Interviewer: What surface of the target does this nanobody cover?

Designer: The target is an Arthrobacter TIGR03089 family protein, possibly one domain of it, and the site spans helices, strands and loops, mixing hydrophobic and charged side chains. All structures and binding effects here are computed predictions, not measurements.

Interviewer: The target sequence is: MSQARTVDQLLTALRPDSSPALIWYGPDGERVELSGRVLDNWVAKTANLLAEELDAEPGAVVRLAMAPHWRSVVWALASWQVGATVDASGTGSAEAAAADVVVSSDLSALGSGPAYQVAVAEGALALGWPGELPEDVLDYAAEVRSYADVYLETGSADPQATALKYDGGEVTFADLLQVEPAERNILVPAAADWADVLRASVATWLGGGTVVLAHTSVQPEKLVESERITEQL

The starting nanobody is: DVQLVESGGGLVQAGGSLRLSCAASGFTVSDYFMYWGRQAPGKGREWVSGIESGGGAKYYADSVKGRFTISRDNAKNTLYLQMNNLKPEDTALYYCARLLEPFDPFDYWGQGTQVTVSS

Modelled complex:
């Protein structure tokens, strides 16, 4: 073996790495840089929150009702680490009623149904949601830091189970890491489809590269030299 | 041992100013992402302002933009928060913090200094 076959193996390979794995460029000149180690810290804490607070188990459905962002990428990876399906389909559909957890940075996207509702503050150093939350909505930024930064997986996701649902189809856990590794500094627009963002990111991390995820308000030409971009999605 | 000791809090009338200090020991302030957080009575913790390592960028929560200024003095190994045009809703226990790595969810906090803004 020389290539990770599971998300847990991918994260284990990133864990000792102090070089950049994910760089986020936000709308107000915000730059957030996560090393492989820091990315794994966020993912582990979020996976523990999913398992301990949100009752997530293999086969659970986590709906990402938010655009690509460094925090929503963390949620996708953490969902996969607990064996959950990430539902990243772009519209409110009948399938939203099947979700076990709904995650968003927009309170209007959070419902009142039986699913757990999670608010994600997007500010670079958010310690909590910046305003009031409904009583039944979990404040991710406030809660996540109290969880362990090591996730001890006790079982693996079924390789044939769905890892990702999106408007264009589905991807199984078996297929999720079936990408050609690419050692690159890739610029990824946050307006890209979730499937493209996540598959490009996995390929890049398998190759030891860096993903630069940029909000739509950011001018990509300004990043090419400063972030040594070798490829654009 | 890492220590962060905040000072400069107190009672001030609305519209007034205070300057908070955070004296650091056991590490070099300029090597780390440093920030100020606060916790109002009966409320959760809120980040206020941050500063990147070196001569890096400064960050402010929307509620304090234009009124608060973060800075540091590398010779004194000290972080500052200049707070102008204070409002009653700024009343809180103010902390300085050091991230273990940039944007790491784990950090080290001082004990804080109380700021009380009277109307």
């Amino acid at each position: 073996m020389s290539q990770a076959r599971t998300v847990d193996q991918l994260l284990t390979a990133l864990r000792p790495d102090s070089s950049p794995a994910l760089i986020w460029y936000g709308p107000d000149g915000e730059r957030v840089e996560l090393s492989g180690r820091v990315l794994d810290n966020w993912v582990a804490k979020t996976a523990n929150l999913l398992a301990e607070e949100l009752d997530a188990e293999p086969g659970a459905v986590v709906r990402l009702a938010m655009a690509p962002h460094w925090r929503s990428v963390v949620w996708a990876l953490a969902s996969w680490q607990v064996g959950a399906t990430v539902d990243a389909s772009g519209t409110g559909s009948a399938e939203a009623a099947a979700a076990d957890v709904v995650v968003s940075s927009d309170l209007s996207a959070l419902g009142s149904g039986p699913a757990y509702q999670v608010a994600v503050a997007e500010g670079a150093l958010a310690l909590g949601w910046p305003g009031e939350l409904p009583e039944d909505v979990l404040d991710y930024a406030a809660e996540v830091r109290s969880y362990a930064d090591v996730y001890l997986e006790t079982g693996s996701a079924d390789p044939q189970a769905t890892a990702l649902k999106y408007d264009g189809g589905e991807v199984t856990f078996a297929d999720l890491l079936q990408v050609e590794p690419a050692e690159r500094n890739i610029l990824v627009p946050a307006a890209a489809d979730w499937a493209d963002v996540l598959r490009a990111s996995v390929a890049t991390w398998l190759g030891g590269g860096t993903v630069v995820l940029a909000h739509t308000s950011v001018q990509p030409e300004k990043l090419v030299e400063s972030e040594r971009i070798t490829e654009q999605l | 041992d890492v220590q962060l000791v905040e000072s400069g809090g107190g009672l001030v009338q609305a519209g007034g100013s205070l300057r908070l200090s955070c004296a650091a020991s056991g590490f070099t302030v300029s090597d780390y992402f440093m920030y100020w957080g606060r916790q109002a009575p009966g409320k959760g913790r809120e980040w206020v302002s941050g500063i990147e390592s070196g001569g890096g960028a400064k960050y402010y929560a929307d509620s304090v933009k234009g009124r608060f200024t973060i800075s540091r003095d590398n010779a004194k190994n000290t972080l500052y928060l200049q707070m102008n045009n204070l409002k009653p809703e700024d009343t809180a226990l103010y902390y300085c913090a050091r991230l273990l790595e940039p944007f790491d969810p784990f950090d080290y906090w001082g004990q804080g200094t109380q700021v009380t803004v009277s109307s």

With each chain numbered sequentially, what does histidine in place of Asp104, in the binder's CDR3 loop, do?

Designer: The design ranks worse than the start, which remains our baseline, the best design so far. Neither has a reliable placement on the target, so contacts cannot explain the difference.

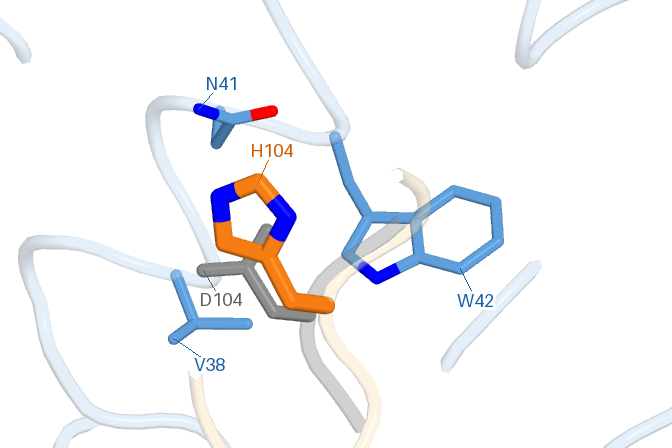
Histidine in place of Asp104, with the old side chain gray, the new one orange, and target Val38, Asn41 and Trp42 blue. Each close-up shows one of several predicted models, with close polar atoms joined by dashes; the text follows the consensus of the predictions, so the two can differ.

Interviewer: And arginine in place of Phe103, next door in CDR3?

Designer: It is expected to be a weaker binder. An aromatic ring gives way to a positive charge, and the nanobody's position stays uncertain.

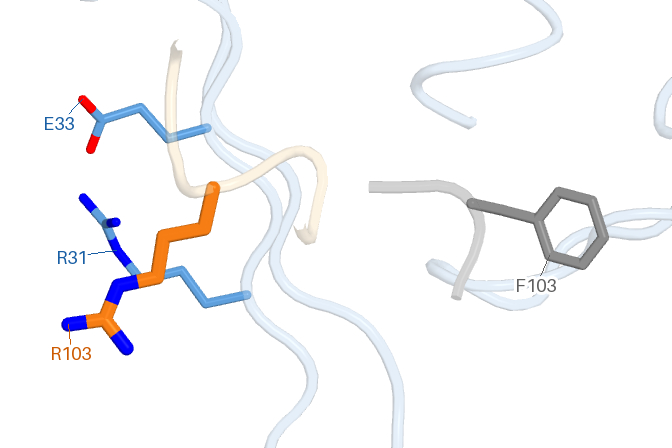
Arginine in place of Phe103, with target Arg31 and Glu33 and the old binder laid onto the new pose.

Interviewer: What about histidine in place of Phe103?

Designer: That also ranks worse. Histidine keeps a ring, though a smaller, more polar one, and again there is no dependable pose to interpret.

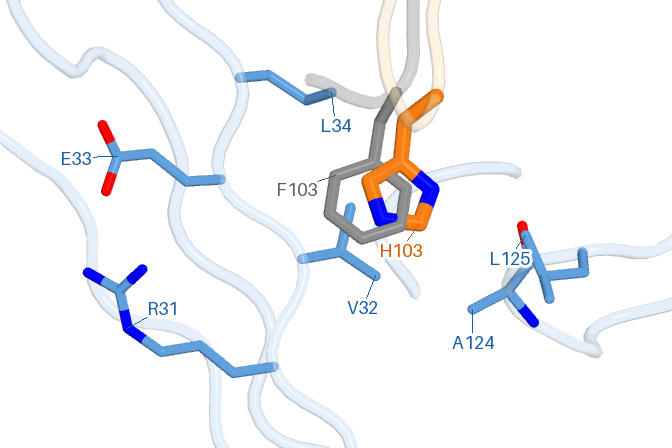
Histidine in place of Phe103, with target Val32, Leu34, Ala124 and Leu125.

Interviewer: What happens with methionine in place of Pro102, also in CDR3?

Designer: The design ranks far better and becomes the baseline. The nanobody now has a credible pose, with Met102 resting against Leu125 in a target loop. The longer hydrophobic side chain may supply an anchor, or removing proline may free the backbone to fit.

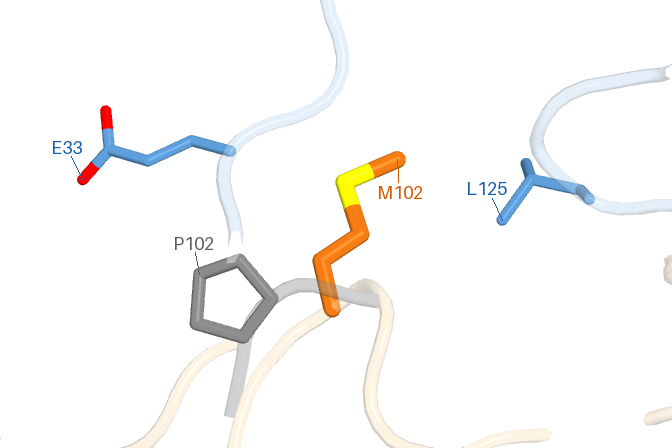
Methionine in place of Pro102, with target Glu33 and Leu125.

Interviewer: Keeping Met102, what about methionine in place of Phe103?

Designer: The modelled interface deteriorates. Phenylalanine lies against target Val32, Ala124 and Leu125. Methionine trades Leu125 for target Trp70 and keeps the backbone hydrogen bond to target Trp42. Elsewhere, contacts appear with target Leu127, Gly128 and Arg145, while binder Asp104 loses its packing against target Val38. A flat, rigid ring probably suits this hydrophobic patch better than a flexible chain.

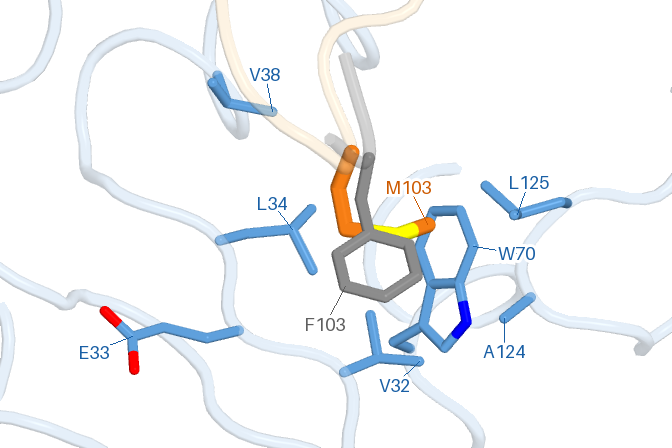
Methionine in place of Phe103, with target Val32, Trp70, Ala124 and Leu125.

Interviewer: How does arginine in place of Leu99, early in CDR3, fare?

Designer: It ranks far worse. Leucine has no consistent target contact, yet with arginine the pose becomes unreliable. The effect may be indirect, through the loop's shape.

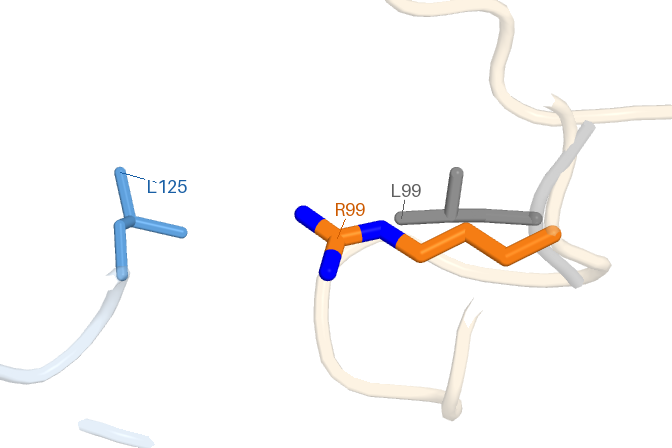
Arginine in place of Leu99, laid onto the earlier pose, with target Leu125.

Interviewer: And arginine in place of the neighbouring Leu100?

Designer: This design is expected to be a far weaker binder. Leucine only grazes target Arg37, Val38 and Asn41, whereas arginine forms a salt bridge with target Asp149. Binder Tyr35 and Asp107 also gain contacts with target Leu127 and Arg145, respectively. However, binder Arg45 leaves Leu127, and binder Glu101 loses its hydrogen bond to target Ser35. The new charge pairs may come at the cost of the overall fit.

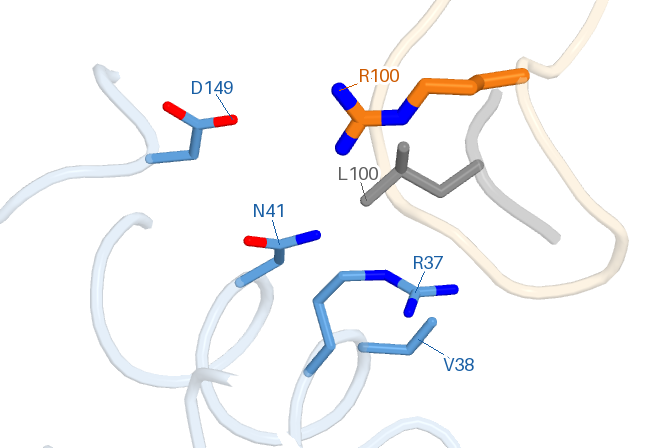
Arginine in place of Leu100, with target Arg37, Val38, Asn41 and Asp149.

Interviewer: Further along CDR3, what does valine in place of Pro105 do?

Designer: The modelled interface deteriorates sharply. Proline nestles against Asn41, Trp42 and Lys45 on a target helix, while valine leaves no trustworthy pose. Valine is similar in size but lacks the ring that restrains the backbone, which may be what matters.

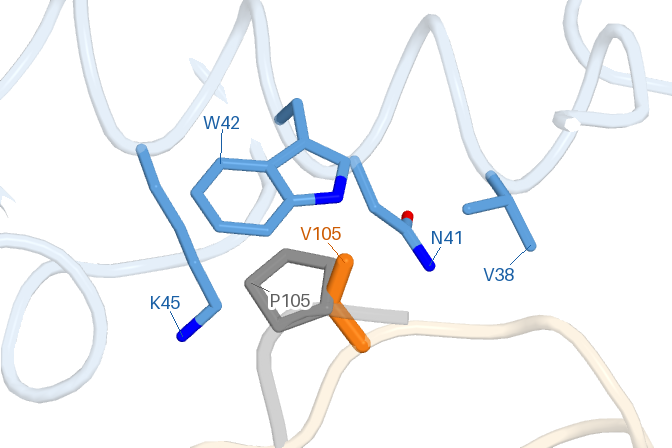
Valine in place of Pro105, laid onto the earlier pose, with target Asn41, Trp42 and Lys45.

Interviewer: What about methionine in place of binder Asp104?

Designer: It ranks far worse. Aspartate sits against target Val38 and hydrogen bonds to target Asn41. Methionine is poorly suited to accepting that bond, which may be why the placement becomes uncertain.

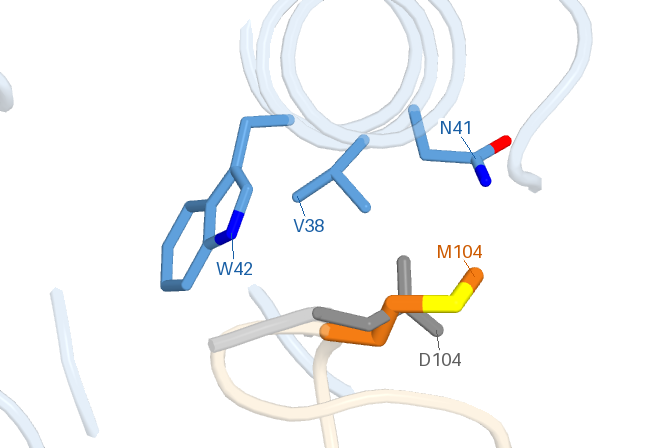
Methionine in place of Asp104, with target Val38, Asn41 and Trp42.

Interviewer: And isoleucine in place of Asp104?

Designer: That too is expected to be a much weaker binder. Isoleucine could in principle pack against target Val38, but its side chain cannot hydrogen bond to Asn41, and no convincing pose emerges.

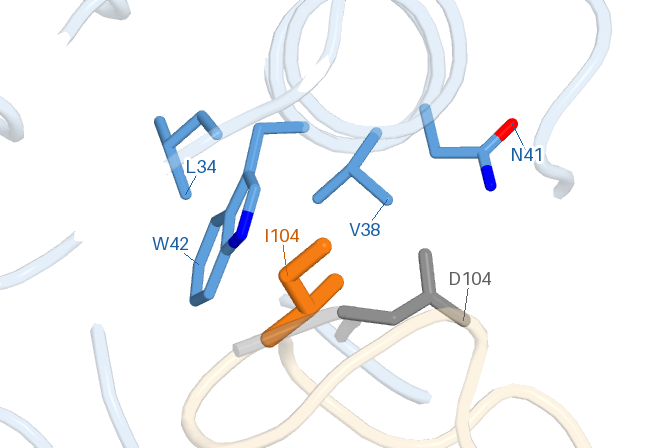
Isoleucine in place of Asp104, laid onto the earlier pose, with target Leu34, Val38, Asn41 and Trp42.

Interviewer: How about aspartate in place of binder Pro105?

Designer: The design ranks far worse. A negative charge might seem to suit target Lys45, but the pose is no longer reliable. Charge apparently cannot make up for proline's shape and packing.

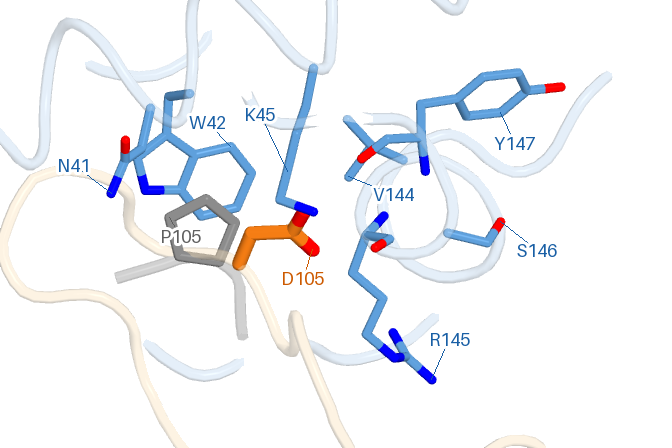
Aspartate in place of Pro105, laid onto the earlier pose, with target Asn41, Trp42, Lys45 and Arg145.

Interviewer: What does histidine in place of Asp104 do with Met102 present?

Designer: The modelled interface deteriorates greatly, leaving no settled placement. Histidine can form hydrogen bonds, so polarity alone seems insufficient beside target Asn41. Aspartate's small size or negative charge probably matters too.

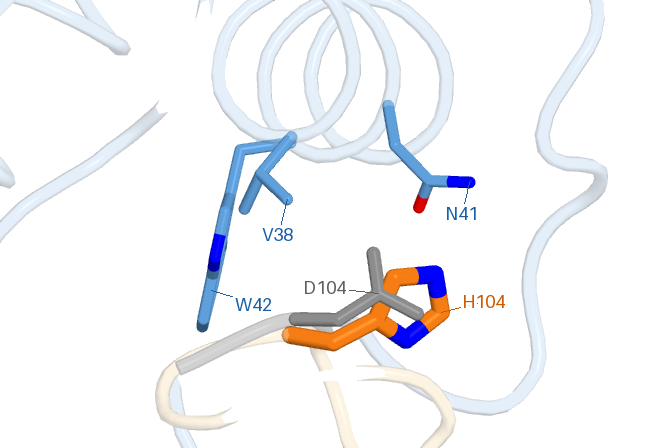
Histidine in place of Asp104, with target Val38, Asn41 and Trp42.

Interviewer: And isoleucine in place of binder Pro105?

Designer: It ranks far worse, and its position on the target is uncertain. A larger hydrophobic side chain does not stand in for proline against the helix either, which again points to backbone geometry.

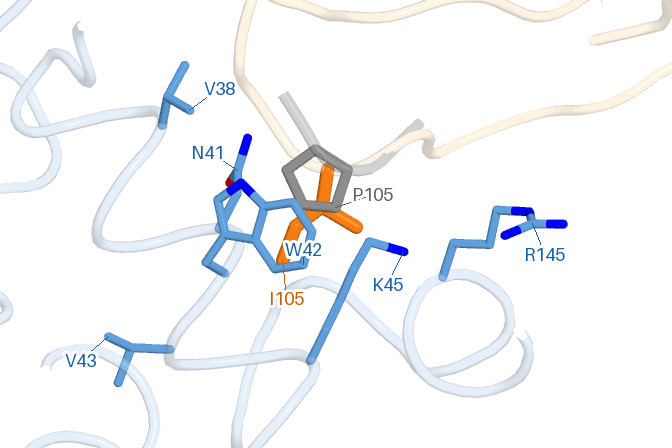
Isoleucine in place of Pro105, laid onto the earlier pose, with target Asn41, Trp42 and Lys45.

Interviewer: What about asparagine in place of Phe106, the next CDR3 residue?

Designer: This is expected to be a stronger binder, and it becomes the baseline. Phenylalanine leans on target Leu127 and Arg145. Asparagine instead hydrogen bonds to target Lys45 and Asp149 and packs against the latter, while binder Asp107 gains a salt bridge with Arg145. An amide both donates and accepts hydrogen bonds, which plausibly suits these oppositely charged partners.

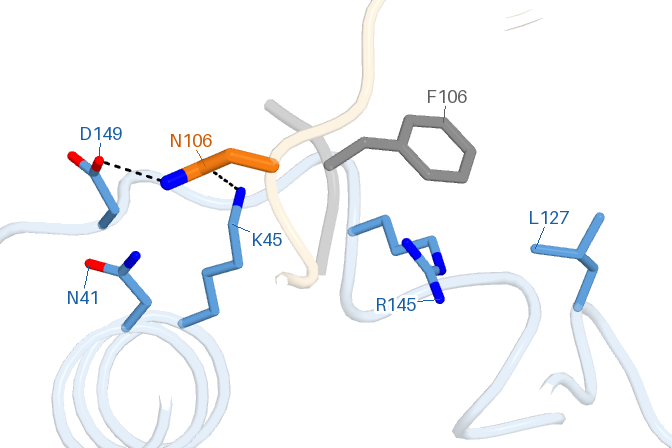
Asparagine in place of Phe106, with target Lys45, Leu127, Arg145 and Asp149.

Interviewer: Keeping Met102 and Asn106, what does isoleucine in place of Phe103 do?

Designer: The modelled interface deteriorates markedly. Both residues touch target Val32, Leu34 and Ala124 and make the backbone hydrogen bond to Trp42. Isoleucine adds packing against target Trp42 and Trp70 but loses Leu125, and binder Asp104 loses its hydrogen bond to target Asn41. As with methionine, giving up Leu125 and disturbing Asp104 may outweigh the gains.

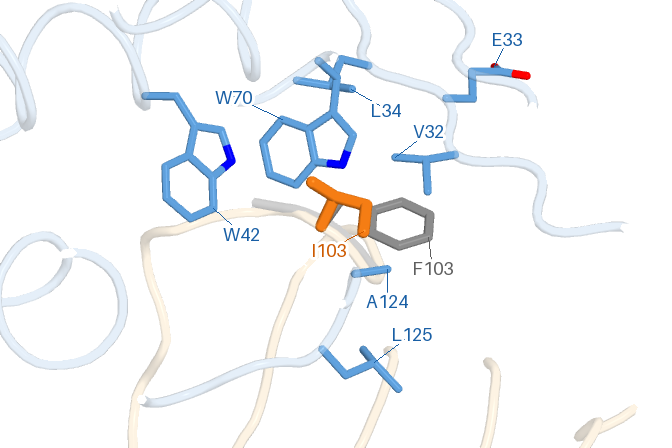
Isoleucine in place of Phe103, with target Val32, Leu34, Trp42, Trp70, Ala124 and Leu125.

Interviewer: And arginine in place of binder Leu99 on this baseline?

Designer: The design ranks better, and the replacement is kept. Leucine only brushes target Arg145, and arginine brings a like charge close to it, so the contacts do not explain the gain. The same replacement ranks far worse when the binder has Phe106, so its predicted effect depends on that position.

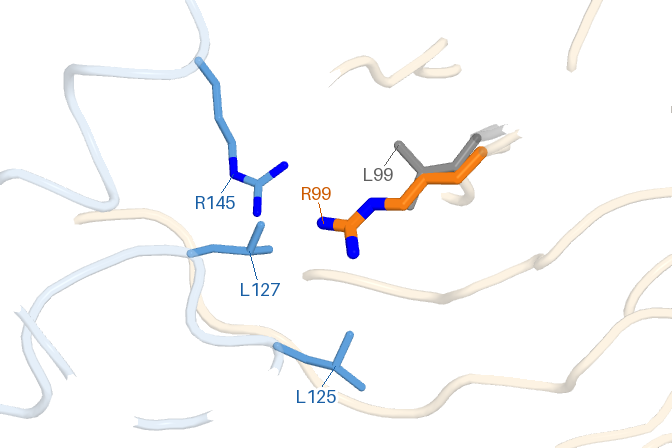
Arginine in place of Leu99, with target Leu125, Leu127 and Arg145.

Interviewer: Which design is best overall?

Designer: The one combining Arg99, Met102 and Asn106. It ranks far better than the start, and its interface is predicted with confidence.

Its sequence is: DVQLVESGGGLVQAGGSLRLSCAASGFTVSDYFMYWGRQAPGKGREWVSGIESGGGAKYYADSVKGRFTISRDNAKNTLYLQMNNLKPEDTALYYCARRLEMFDPNDYWGQGTQVTVSS

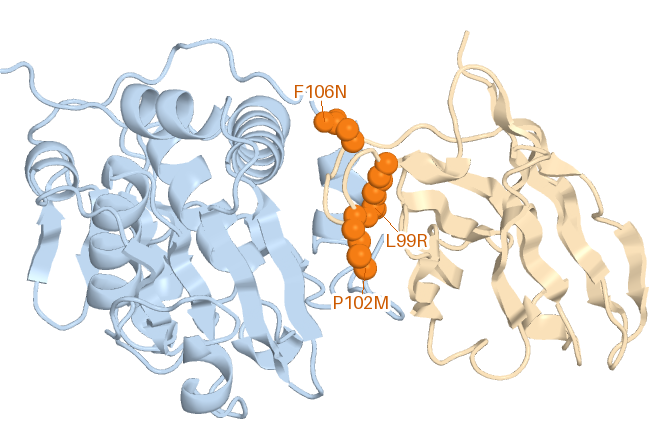
The final complex, with the target pale blue, the binder pale orange and the side chains that differ from the start as orange spheres.

Interviewer: So what does this target want from a binder?

Designer: The predictions favor a CDR3 that combines hydrophobic packing with short polar side chains. Binder Met102 covers target Leu125, and the ring of Phe103 spans target Val32, Leu34, Ala124 and Leu125. From the framework, Arg45 and Trp47 lie against target Leu127.

Along the target helix, they favor aspartate at binder position 104 to bond with Asn41, proline at 105 against Trp42, and a small amide at 106 to link Lys45 and Asp149. Binder Glu101 and Asp107 add salt bridges to target Arg37 and Arg145, though no replacement tests them.

They disfavor arginine at binder position 100 and every replacement tried for Phe103, Asp104 or Pro105, even those that add contacts. Arginine at 99 is favored only with Asn106 already in place.